The target is a transcriptional regulator from an unclassified Haladaptatus, possibly a single domain of it.

Target sequence (residues named without a prefix): MCDSRGDPASEYETGVERAVLQTLADSTPRHAMEIADAVSHHPITVERACSRLVERGHIRSLTGGYFERTERGERLLDARAEVRI

Starting antibody Fv (heavy chain H: and light chain L:, each numbered sequentially): VH: DVQLQESGPSLVKPSQTLSLTCSVTGDSITSGYWSWIRKFPGNRLEYMGFVNYFGSIYYNPSLKSRISITRDTSKNQYYLDLNSVTTEDTATYYCANDLLDYWGQGTLVTVSA VL: DIVLTQSPATLSVTPGNSVSLSCRASQSVEDELHWYQQKSHESPRLLIKYASQRESGIPSRFSGSGSGTDFTLSINSVETEDFGMYFCQQLFVVPITFGGGTKLEIK

The two are predicted to dock like this:
């Protein structure tokens, strides 16, 4: 099955989603606007990426527009890093 | 459904401040992102900026700090102030939400002596 | 700023025929490319989001394709209500930018 935006069966993250996860890799909760600045993407795009990552359990939403990486999100980052040469 | 309605003067003199109001019904402006966009003669669209659900602001650098976007959550309204206008600021001004999937009807503002 | 170049500037078509409108980005916007229609005396209307996802209520004759830098809006069997301006827009980086538009007019 070819991956597309309309295919909920895909577990592959977008480039924006990966960048967001990487900004949260140090376990520090970060505000959506702080994340957007760090990844150099529009805050609306970042908020949508965060929503998708929350839905998949890779990050969690906190009070006041903050997000933090979950243990599942950490394993995803570790798996991606191990694939690189 | 969300409805947005622009209001304000249709004629502004050069060097004055253009001030517009967007009135929102059907959703709270404490939820999501709320934008200003303008369309110049000749059909060029320019994104101006937003205010979001907790009051954070973004301004397009092209407006060189002439722009101010504010809100009043008790009235469910947000505002555009554009300072030191010139005839180059003549445009139809729109307010819009998030992905720009709901737009106001637009208001033509002419900057003329 | 990411420049979106739309072509052609004007496209004349007989109702019932199909057309394709092009939007080319100066650098990759992945799939964060959105299409709007603006008819005379109306506000812009979102047609397609994320390159290929048709917005609710948009007729199935509208479809979008592409990723990265090259995007296409296709309209199968153009109807008289489809004439007007079409804009692409990227939401990938700040600031948001729009294409210059394609005018779809009756041939």
């Amino acid at each position: 099955m070819c991956d597309s935006r309309g295919d909920p069966a895909s577990e592959y993250e977008t480039g924006v989603e990966r960048a967001v996860l990487q900004t949260l890799a140090d376990s520090t909760p970060r505000h959506a606007m702080e994340i957007a600045d760090a990844v150099s993407h529009h805050p609306i795009t970042v908020e949508r990426a965060c929503s998708r990552l929350v839905e998949r359990g890779h990050i969690r939403s906190l009070t006041g527009g903050y997000f933090e990486r979950t243990e599942r999100g950490e394993r995803l980052l570790d798996a991606r890093a191990e694939v690189r040469i | 459904d969300v409805q947005l309605q622009e209001s304000g003067p249709s004629l502004v003199k050069p060097s004055q401040t253009l001030s517009l109001t967007c009135s929102v019904t059907g959703d709270s402006i404490t939820s999501g992102y709320w934008s200003w966009i303008r369309k110049f003669p000749g059909n060029r669209l320019e994104y101006m900026g937003f205010v979001n659900y907790f009051g954070s602001i973004y301004y397009n650098p092209s407006l060189k700090s002439r722009i101010s976007i504010t809100r009043d959550t008790s009235k469910n309204q947000y505002y555009l102030d554009l300072n030191s206008v010139t005839t180059e600021d003549t445009a139809t001004y729109y307010c819009a939400n998030d992905l720009l999937d709901y737009w106001g009807q637009g208001t033509l503002v002419t900057v003329s002596a | 700023d990411i420049v979106l170049t739309q072509s052609p500037a004007t496209l004349s078509v007989t109702p019932g025929n199909s057309v394709s409108l092009s939007c080319r980005a100066s650098q990759s916007v992945e799939d964060e490319l959105h299409w709007y229609q603006q008819k005379s005396h109306e506000s812009p209307r979102l047609l397609i989001k994320y390159a290929s996802q048709r917005e609710s209520g948009i007729p199935s004759r509208f479809s979008g394709s592409g990723s990265g830098t090259d995007f296409t809006l296709s309209i199968n069997s153009v109807e008289t209500e489809d004439f007007g301006m079409y804009f692409c827009q990227q939401l990938f980086v700040v600031p948001i930018t729009f294409g210059g538009g394609t005018k779809l007019e009756i041939k």

All structures and binding outcomes here are predictions made by computer, not measurements.

The first candidate, H:Y33D/L:Y50L, had lower predicted affinity than the starting design, which remained the parent. It exchanged tyrosines in CDR-H1 and CDR-L2 for a short acid and an aliphatic side chain. Neither antibody could be placed reliably on the target, so no particular contact explained the decline.

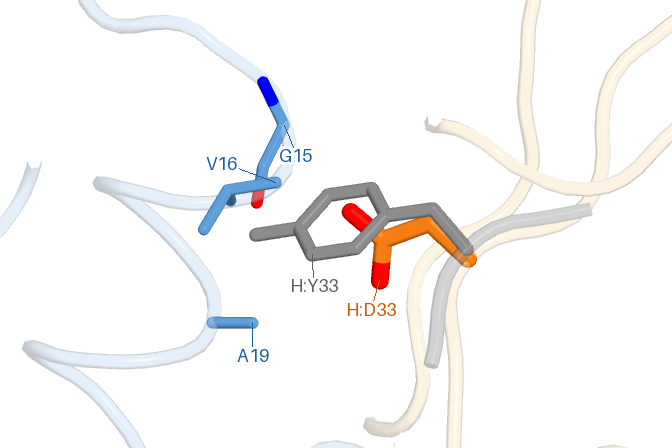
H:Y33D near target G15, V16 and A19, with the old binder laid onto the new pose, the old side chain in gray, the new one in orange and target residues in blue. In every panel, a dashed line is a polar contact in that particular model; some don't hold up in repeat predictions, and the text doesn't count them.

H:Y33D/H:D98Y/L:L91G/L:F92A was computed to be unfavorable. It repeated the CDR-H1 aspartate, added a ring to CDR-H3 and stripped two hydrophobic side chains from CDR-L3. The binding geometry stayed uncertain, leaving the cause unresolved, and the starting design was kept.

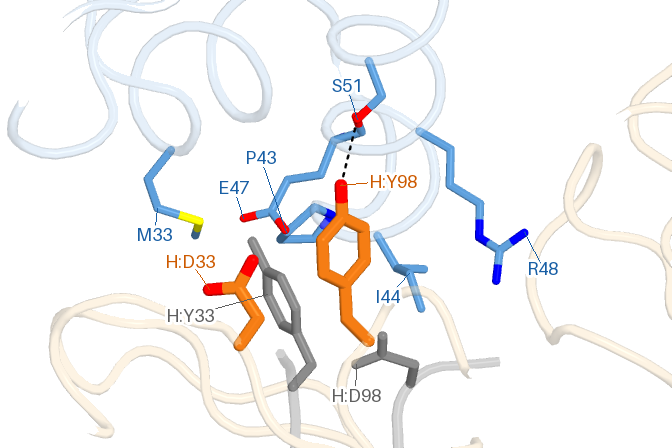
H:Y33D and H:D98Y beside target M33, P43, I44, E47 and R48.

H:Y53K/L:F92I was predicted to boost binding greatly and became the parent. A well-defined complex now emerged. In CDR-H2, H:K53 formed a salt bridge with target E47, which a neutral tyrosine could not do. In CDR-L3, L:I92 rested against target V16 and H41, and its backbone hydrogen-bonded to that of H42. Charge pairing and a more compact hydrophobic side chain were both plausible contributors, but their shares could not be separated.

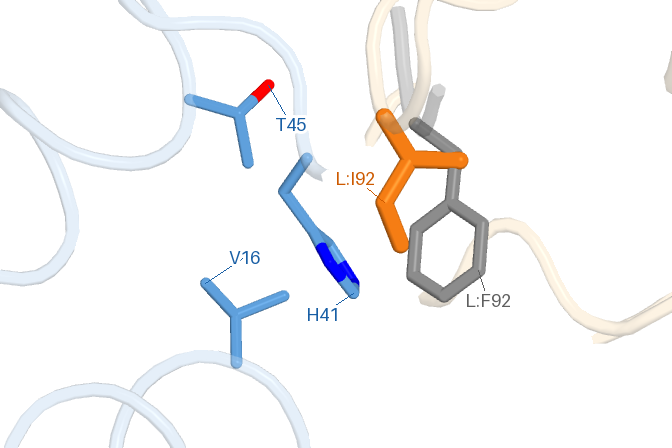
L:F92I with target V16, H41 and T45.

For H:Y33H/H:F54L/H:D98V/L:E30L, the predicted effect was strongly negative, and no reliable complex remained. In the parent, H:Y33 lay against target P43, I44 and E47 and hydrogen-bonded to E47, while H:F54 covered H31, M33, E47 and G65. H:D98 and L:E30 made only glancing contacts. Shrinking both aromatic side chains may therefore have been the main cost, although four simultaneous changes left this uncertain.

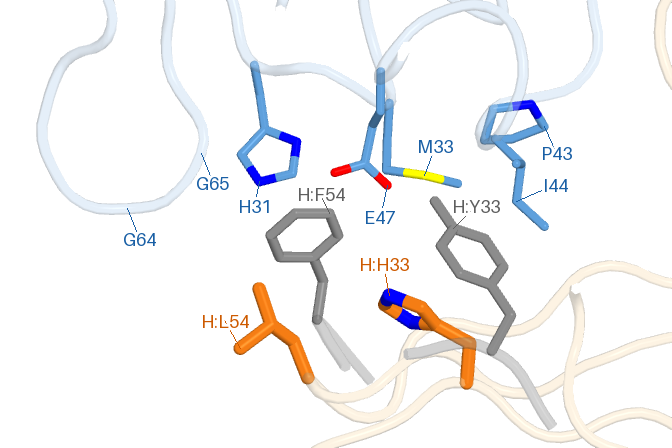
H:F54L and H:Y33H laid onto the parent's pose, near target H31, M33, P43, I44 and E47.

Predicted affinity was also much lower with L:E32F/L:L91T, which had no dependable placement. L:E32 in CDR-L1 had touched and hydrogen-bonded to target T45. L:L91 had leaned on H42 and I44 while its backbone bonded to T45. Phenylalanine has no hydrogen-bonding group and threonine offers less nonpolar surface than leucine, so the pair may have loosened two neighboring holds at once.

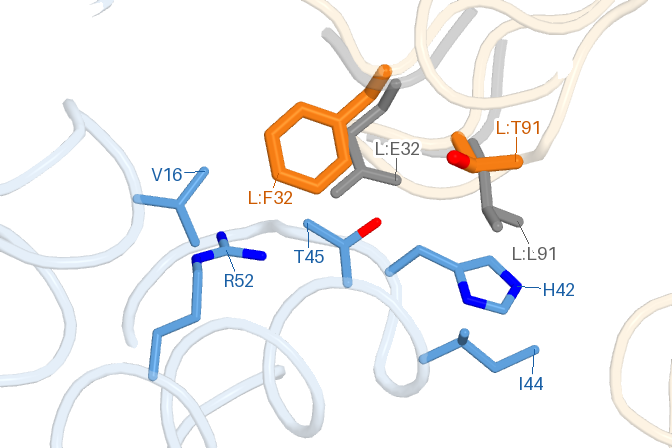
L:L91T and L:E32F laid onto the parent's pose, near target V16, H42, I44 and T45.

L:E32F/L:V93E was predicted to be harmless, with no real gain, and the parent was retained. L:F32 gave up the hydrogen bond to target T45 but settled against T45 and V16, apparently a workable trade of polar for nonpolar contact. L:E93 only brushed S40, H41 and H42, as valine had, and the L:I92 backbone gained a hydrogen bond to H41. L:E32F alone thus seemed unlikely to explain the preceding loss.

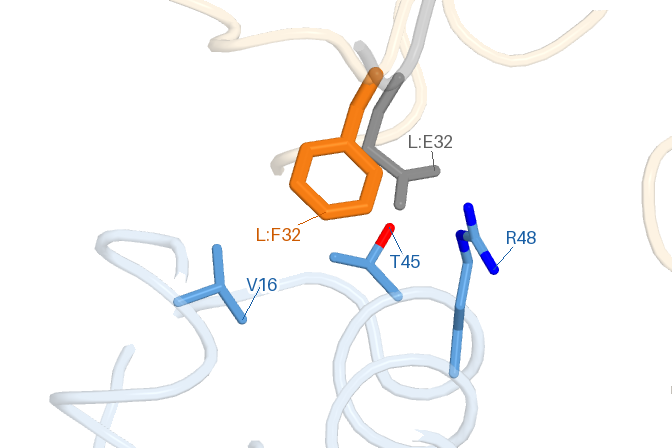
L:E32F with target V16, T45 and R48.

H:K53Y/H:F54K/L:E30Q was computed to be highly unfavorable, and the model could no longer position the antibody with confidence. Restoring tyrosine removed the salt bridge from H:K53 to target E47, while lysine replaced the ring that had covered H31 and M33. Moving the positive charge one residue along did not preserve the interface in this combination. L:E30 had only skimmed T14, G15 and V16, making its substitution a less likely cause.

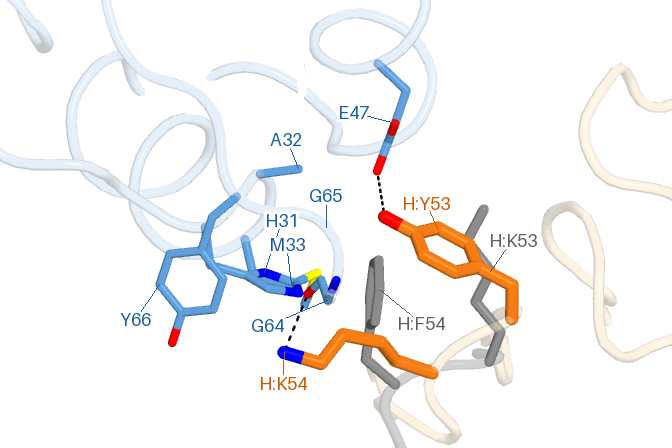
H:F54K and H:K53Y near target H31, M33, E47 and G65.

H:F54M/L:I92L was predicted to diminish binding sharply. Both substitutions preserved hydrophobic character, yet the complex became ill-defined. Methionine lacks the flat face that H:F54 had presented to target H31 and M33, and leucine branches farther from the backbone than the isoleucine that had fitted against V16 and H41. Shape may have mattered at either site or both.

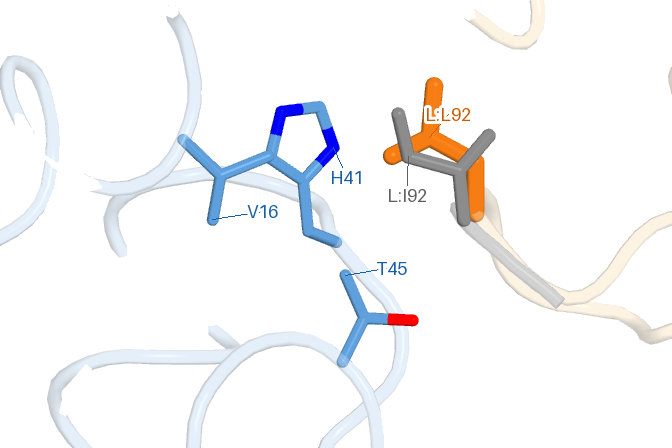
L:I92L with target V16, H41 and T45.

The predicted effect of H:F50Q/L:Y50F/L:L91T was strongly negative, again without a trustworthy structure. H:F50 in CDR-H2 had contacted target M33, H42 and P43, a largely nonpolar surface that glutamine would be expected to suit less well. L:Y50, which lay against R48, lost only its hydroxyl, and L:L91 was shortened beside H42 and I44. No single substitution could be blamed.

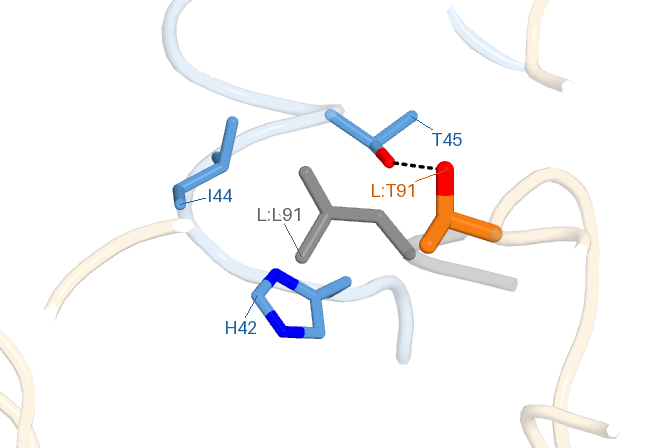
L:L91T with target H42, I44 and T45.

H:Y33W/H:D98G/L:L91K/L:I96T was predicted to be very harmful and left the binding mode undetermined. All four positions had faced the target stretch from H42 to E47. Tryptophan added bulk and removed the hydroxyl available to E47, glycine erased a light touch on I44, lysine brought charge beside I44, and threonine reduced the nonpolar surface offered to H42. Together they probably disrupted a close fit.

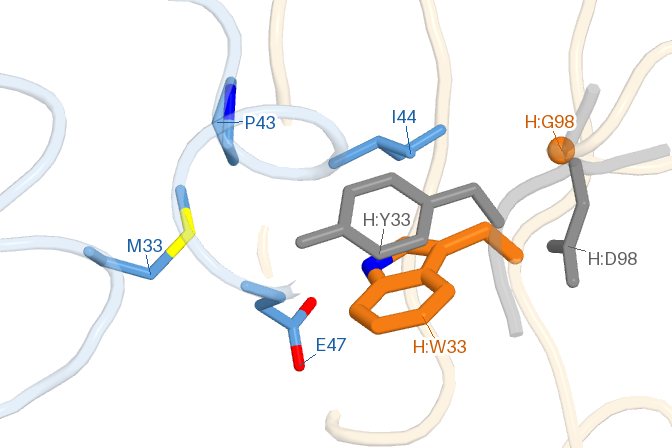
H:Y33W and H:D98G laid onto the parent's pose, near target M33, P43, I44 and E47.

With H:Y33H/L:E30V/L:E32Q, predicted affinity was far lower and the placement was again doubtful. Histidine might not reach target E47 as tyrosine had. The CDR-L1 substitutions also removed two negative charges, one near V16 and one at T45, although glutamine could still hydrogen-bond. H:Y33H had now appeared in two large declines, but never alone.

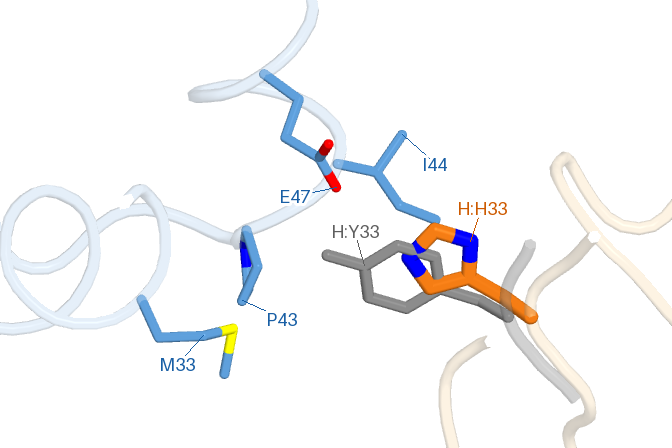
H:Y33H laid onto the parent's pose, near target M33, P43, I44 and E47.

H:F54I/L:Q53E was computed to be unfavorable, though the complex stayed well defined. H:I54 merely grazed target H31, where phenylalanine had spanned H31, M33, E47 and G65. Position L:53 in CDR-L2 made no consistent contact as either residue. The L:I92 backbone gained its bond to H41, but the lost heavy-chain packing seemed to outweigh it in this parent.

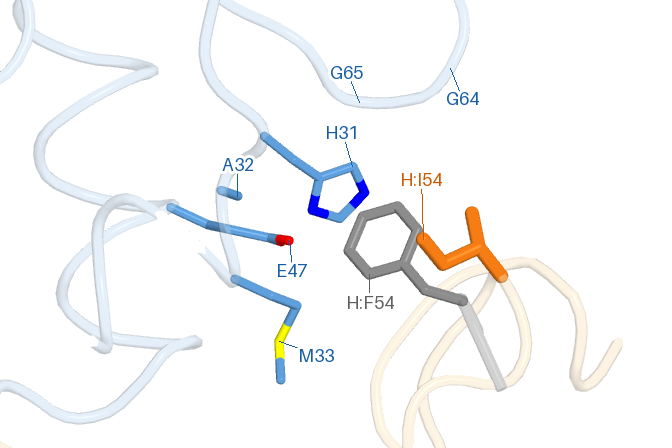
H:F54I near target H31, M33, E47 and G65.

H:Y33L/H:F54R/L:I92H/L:V93N was predicted to diminish binding. H:L33 kept contact with target I44 but lost P43 and E47, and H:R54 engaged only H31, through packing and a hydrogen bond. L:H92 retained H41 and the backbone bond to H42 but lost V16. Both L:N93 and the L:H92 backbone bonded to H41, and H:D98 pressed against I44. These gains apparently could not offset the reduced packing and the disappearance of the salt bridge between H:K53 and E47.

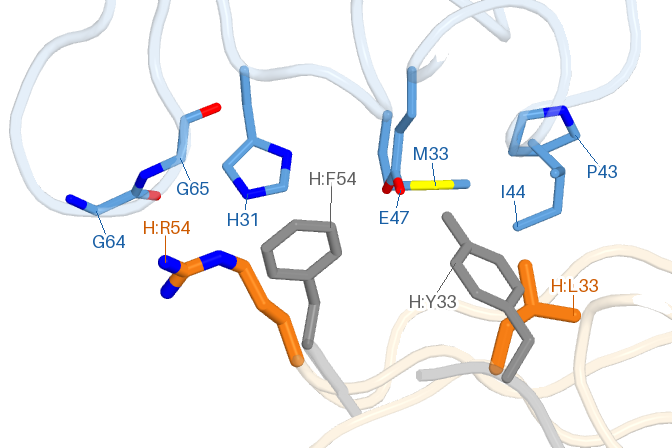
H:F54R and H:Y33L near target H31, M33, P43, I44 and E47.

H:S56G/L:I96M was predicted to be very harmful, and its position on the target could not be resolved. H:S56 in CDR-H2 had touched target M33, and L:I96 in CDR-L3 had supported H42. Glycine removes a side chain and frees the backbone, while methionine is longer and more flexible than isoleucine. Either could have unsettled the fit, and the parent remained the H:Y53K/L:F92I design.

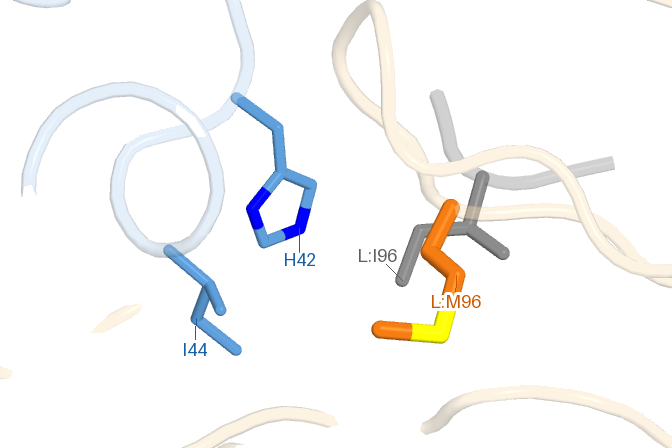
L:I96M with target H42 and I44.

Predicted affinity was higher with L:Q53E/L:V93E, which became the parent. L:E53 came within light contact of target R48, suggesting a useful attraction between opposite charges. L:E93 stayed at the fringe of S40, H41 and H42, and the L:I92 backbone again bonded to H41. Each substitution had appeared earlier with another partner and no net gain, and these modest contact changes explained the improvement only in part.

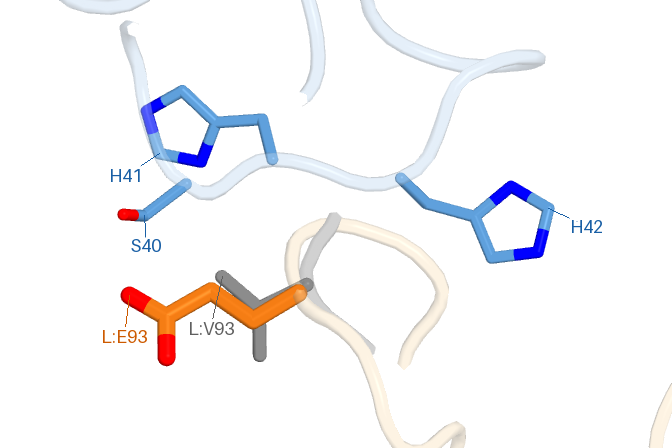
L:V93E with target S40, H41 and H42.

L:L91T/L:V94T/L:P95L was predicted to be helpful and was carried forward. L:T91 lost leucine's packing against target H42 and I44 but kept the backbone bond to T45, while H:L99 in CDR-H3 took up contact with I44. L:T94 preserved valine's contact with H42 and added a hydrogen bond to the H41 backbone. L:L95 made no lasting contact, though removing proline may have let the loop adjust. L:L91T had accompanied two large losses, so its effect appeared to depend on the surrounding substitutions.

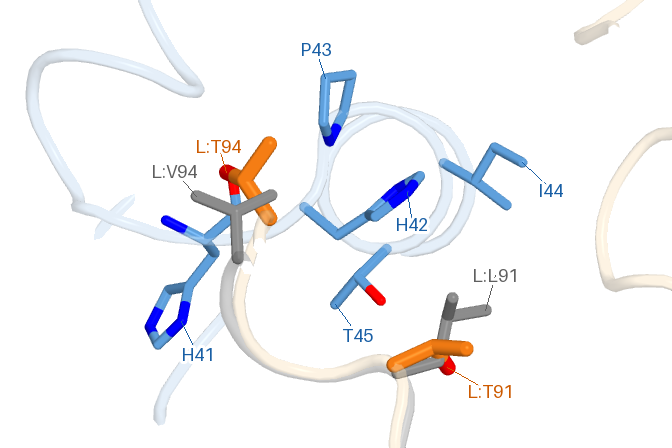
L:L91T and L:V94T near target H41, H42, I44 and T45.

H:Y33N/H:F54I/H:L100G/L:E32F was computed to be favorable and became the parent. H:N33 only brushed the target, giving up tyrosine's packing and its bond to E47, and H:I54 kept just M33 from the ring's broad footprint. L:F32 traded a hydrogen bond to T45 and a salt bridge with R48 for packing against V16, T45 and R48. Position H:100 made no steady contact before or after.

Elsewhere, framework residue H:Y47 gained a hydrogen bond to target H42, H:F50 met H42, and H:N52 met M33. Contacts from H:S56 to M33 and L:E30 to G15 were lost, as was a salt bridge from L:D31 to R48. The smaller heavy-chain side chains may have allowed the antibody to reseat, which could explain why H:F54I was tolerated here, but the contacts did not establish the cause.

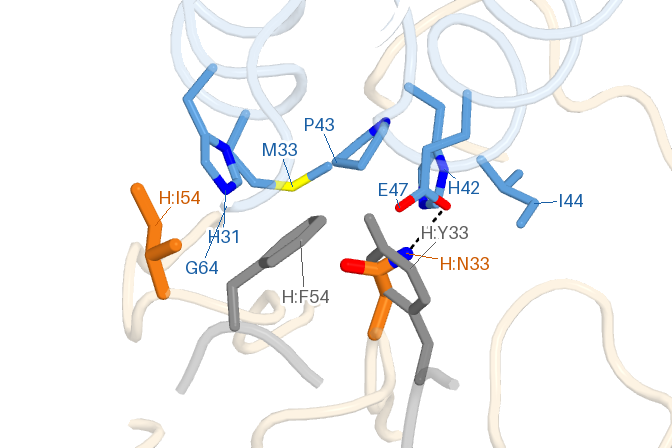
H:F54I and H:Y33N near target H31, M33, H42, P43, I44 and E47.

This last candidate was the best overall, with a confidently modelled interface and far higher predicted affinity than the starting design.

Final sequence: VH: DVQLQESGPSLVKPSQTLSLTCSVTGDSITSGNWSWIRKFPGNRLEYMGFVNKIGSIYYNPSLKSRISITRDTSKNQYYLDLNSVTTEDTATYYCANDLGDYWGQGTLVTVSA VL: DIVLTQSPATLSVTPGNSVSLSCRASQSVEDFLHWYQQKSHESPRLLIKYASERESGIPSRFSGSGSGTDFTLSINSVETEDFGMYFCQQTIETLITFGGGTKLEIK

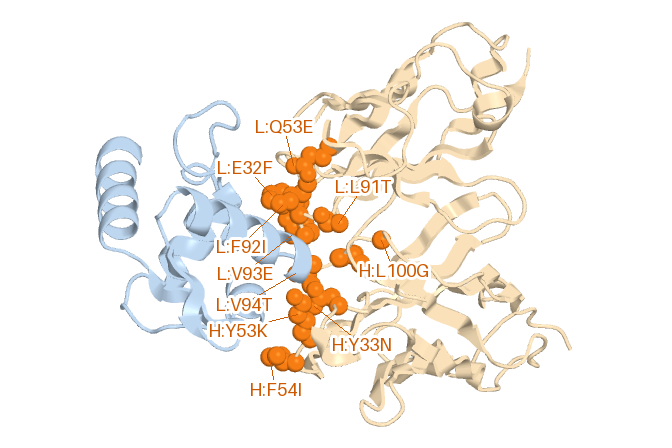
The final complex, with the target in pale blue, the binder in pale orange and side chains that differ from the start as orange spheres.

The predictions favored a binder that gripped the target from S40 to T45. In the final model, H:F50, H:D98 and L:I96 surrounded target H42, with hydrogen bonds from H:Y47 and H:D98. Isoleucine at L:92 contacted V16 and bonded through its backbone to H41 and H42. Small hydroxyl-bearing side chains suited the rest of this stretch, with L:T91 touching I44 and bonding to T45, and L:T94 now bonding to the S40 backbone.

Around that core, the predictions favored complementary charges: lysine at H:53 for target E47, glutamate at L:53 for R48 and aspartate at L:31 for R52. Hydrophobic side chains covered the nonpolar patches, H:I54 at M33 and L:F32 at V16, while L:Y50 lay along R48 and L:E30 hydrogen-bonded to T14 and the backbone of G15 and V16.

The changes to avoid, judged only from combinations, were removing the lysine opposite target E47, making H:F50 polar, and replacing the isoleucines at L:92 and L:96, even with similar residues. Replacing the aromatics at H:33 and H:54 was usually predicted to be harmful, and was favored only in the combination where neighboring residues gained contacts with target H42 and M33.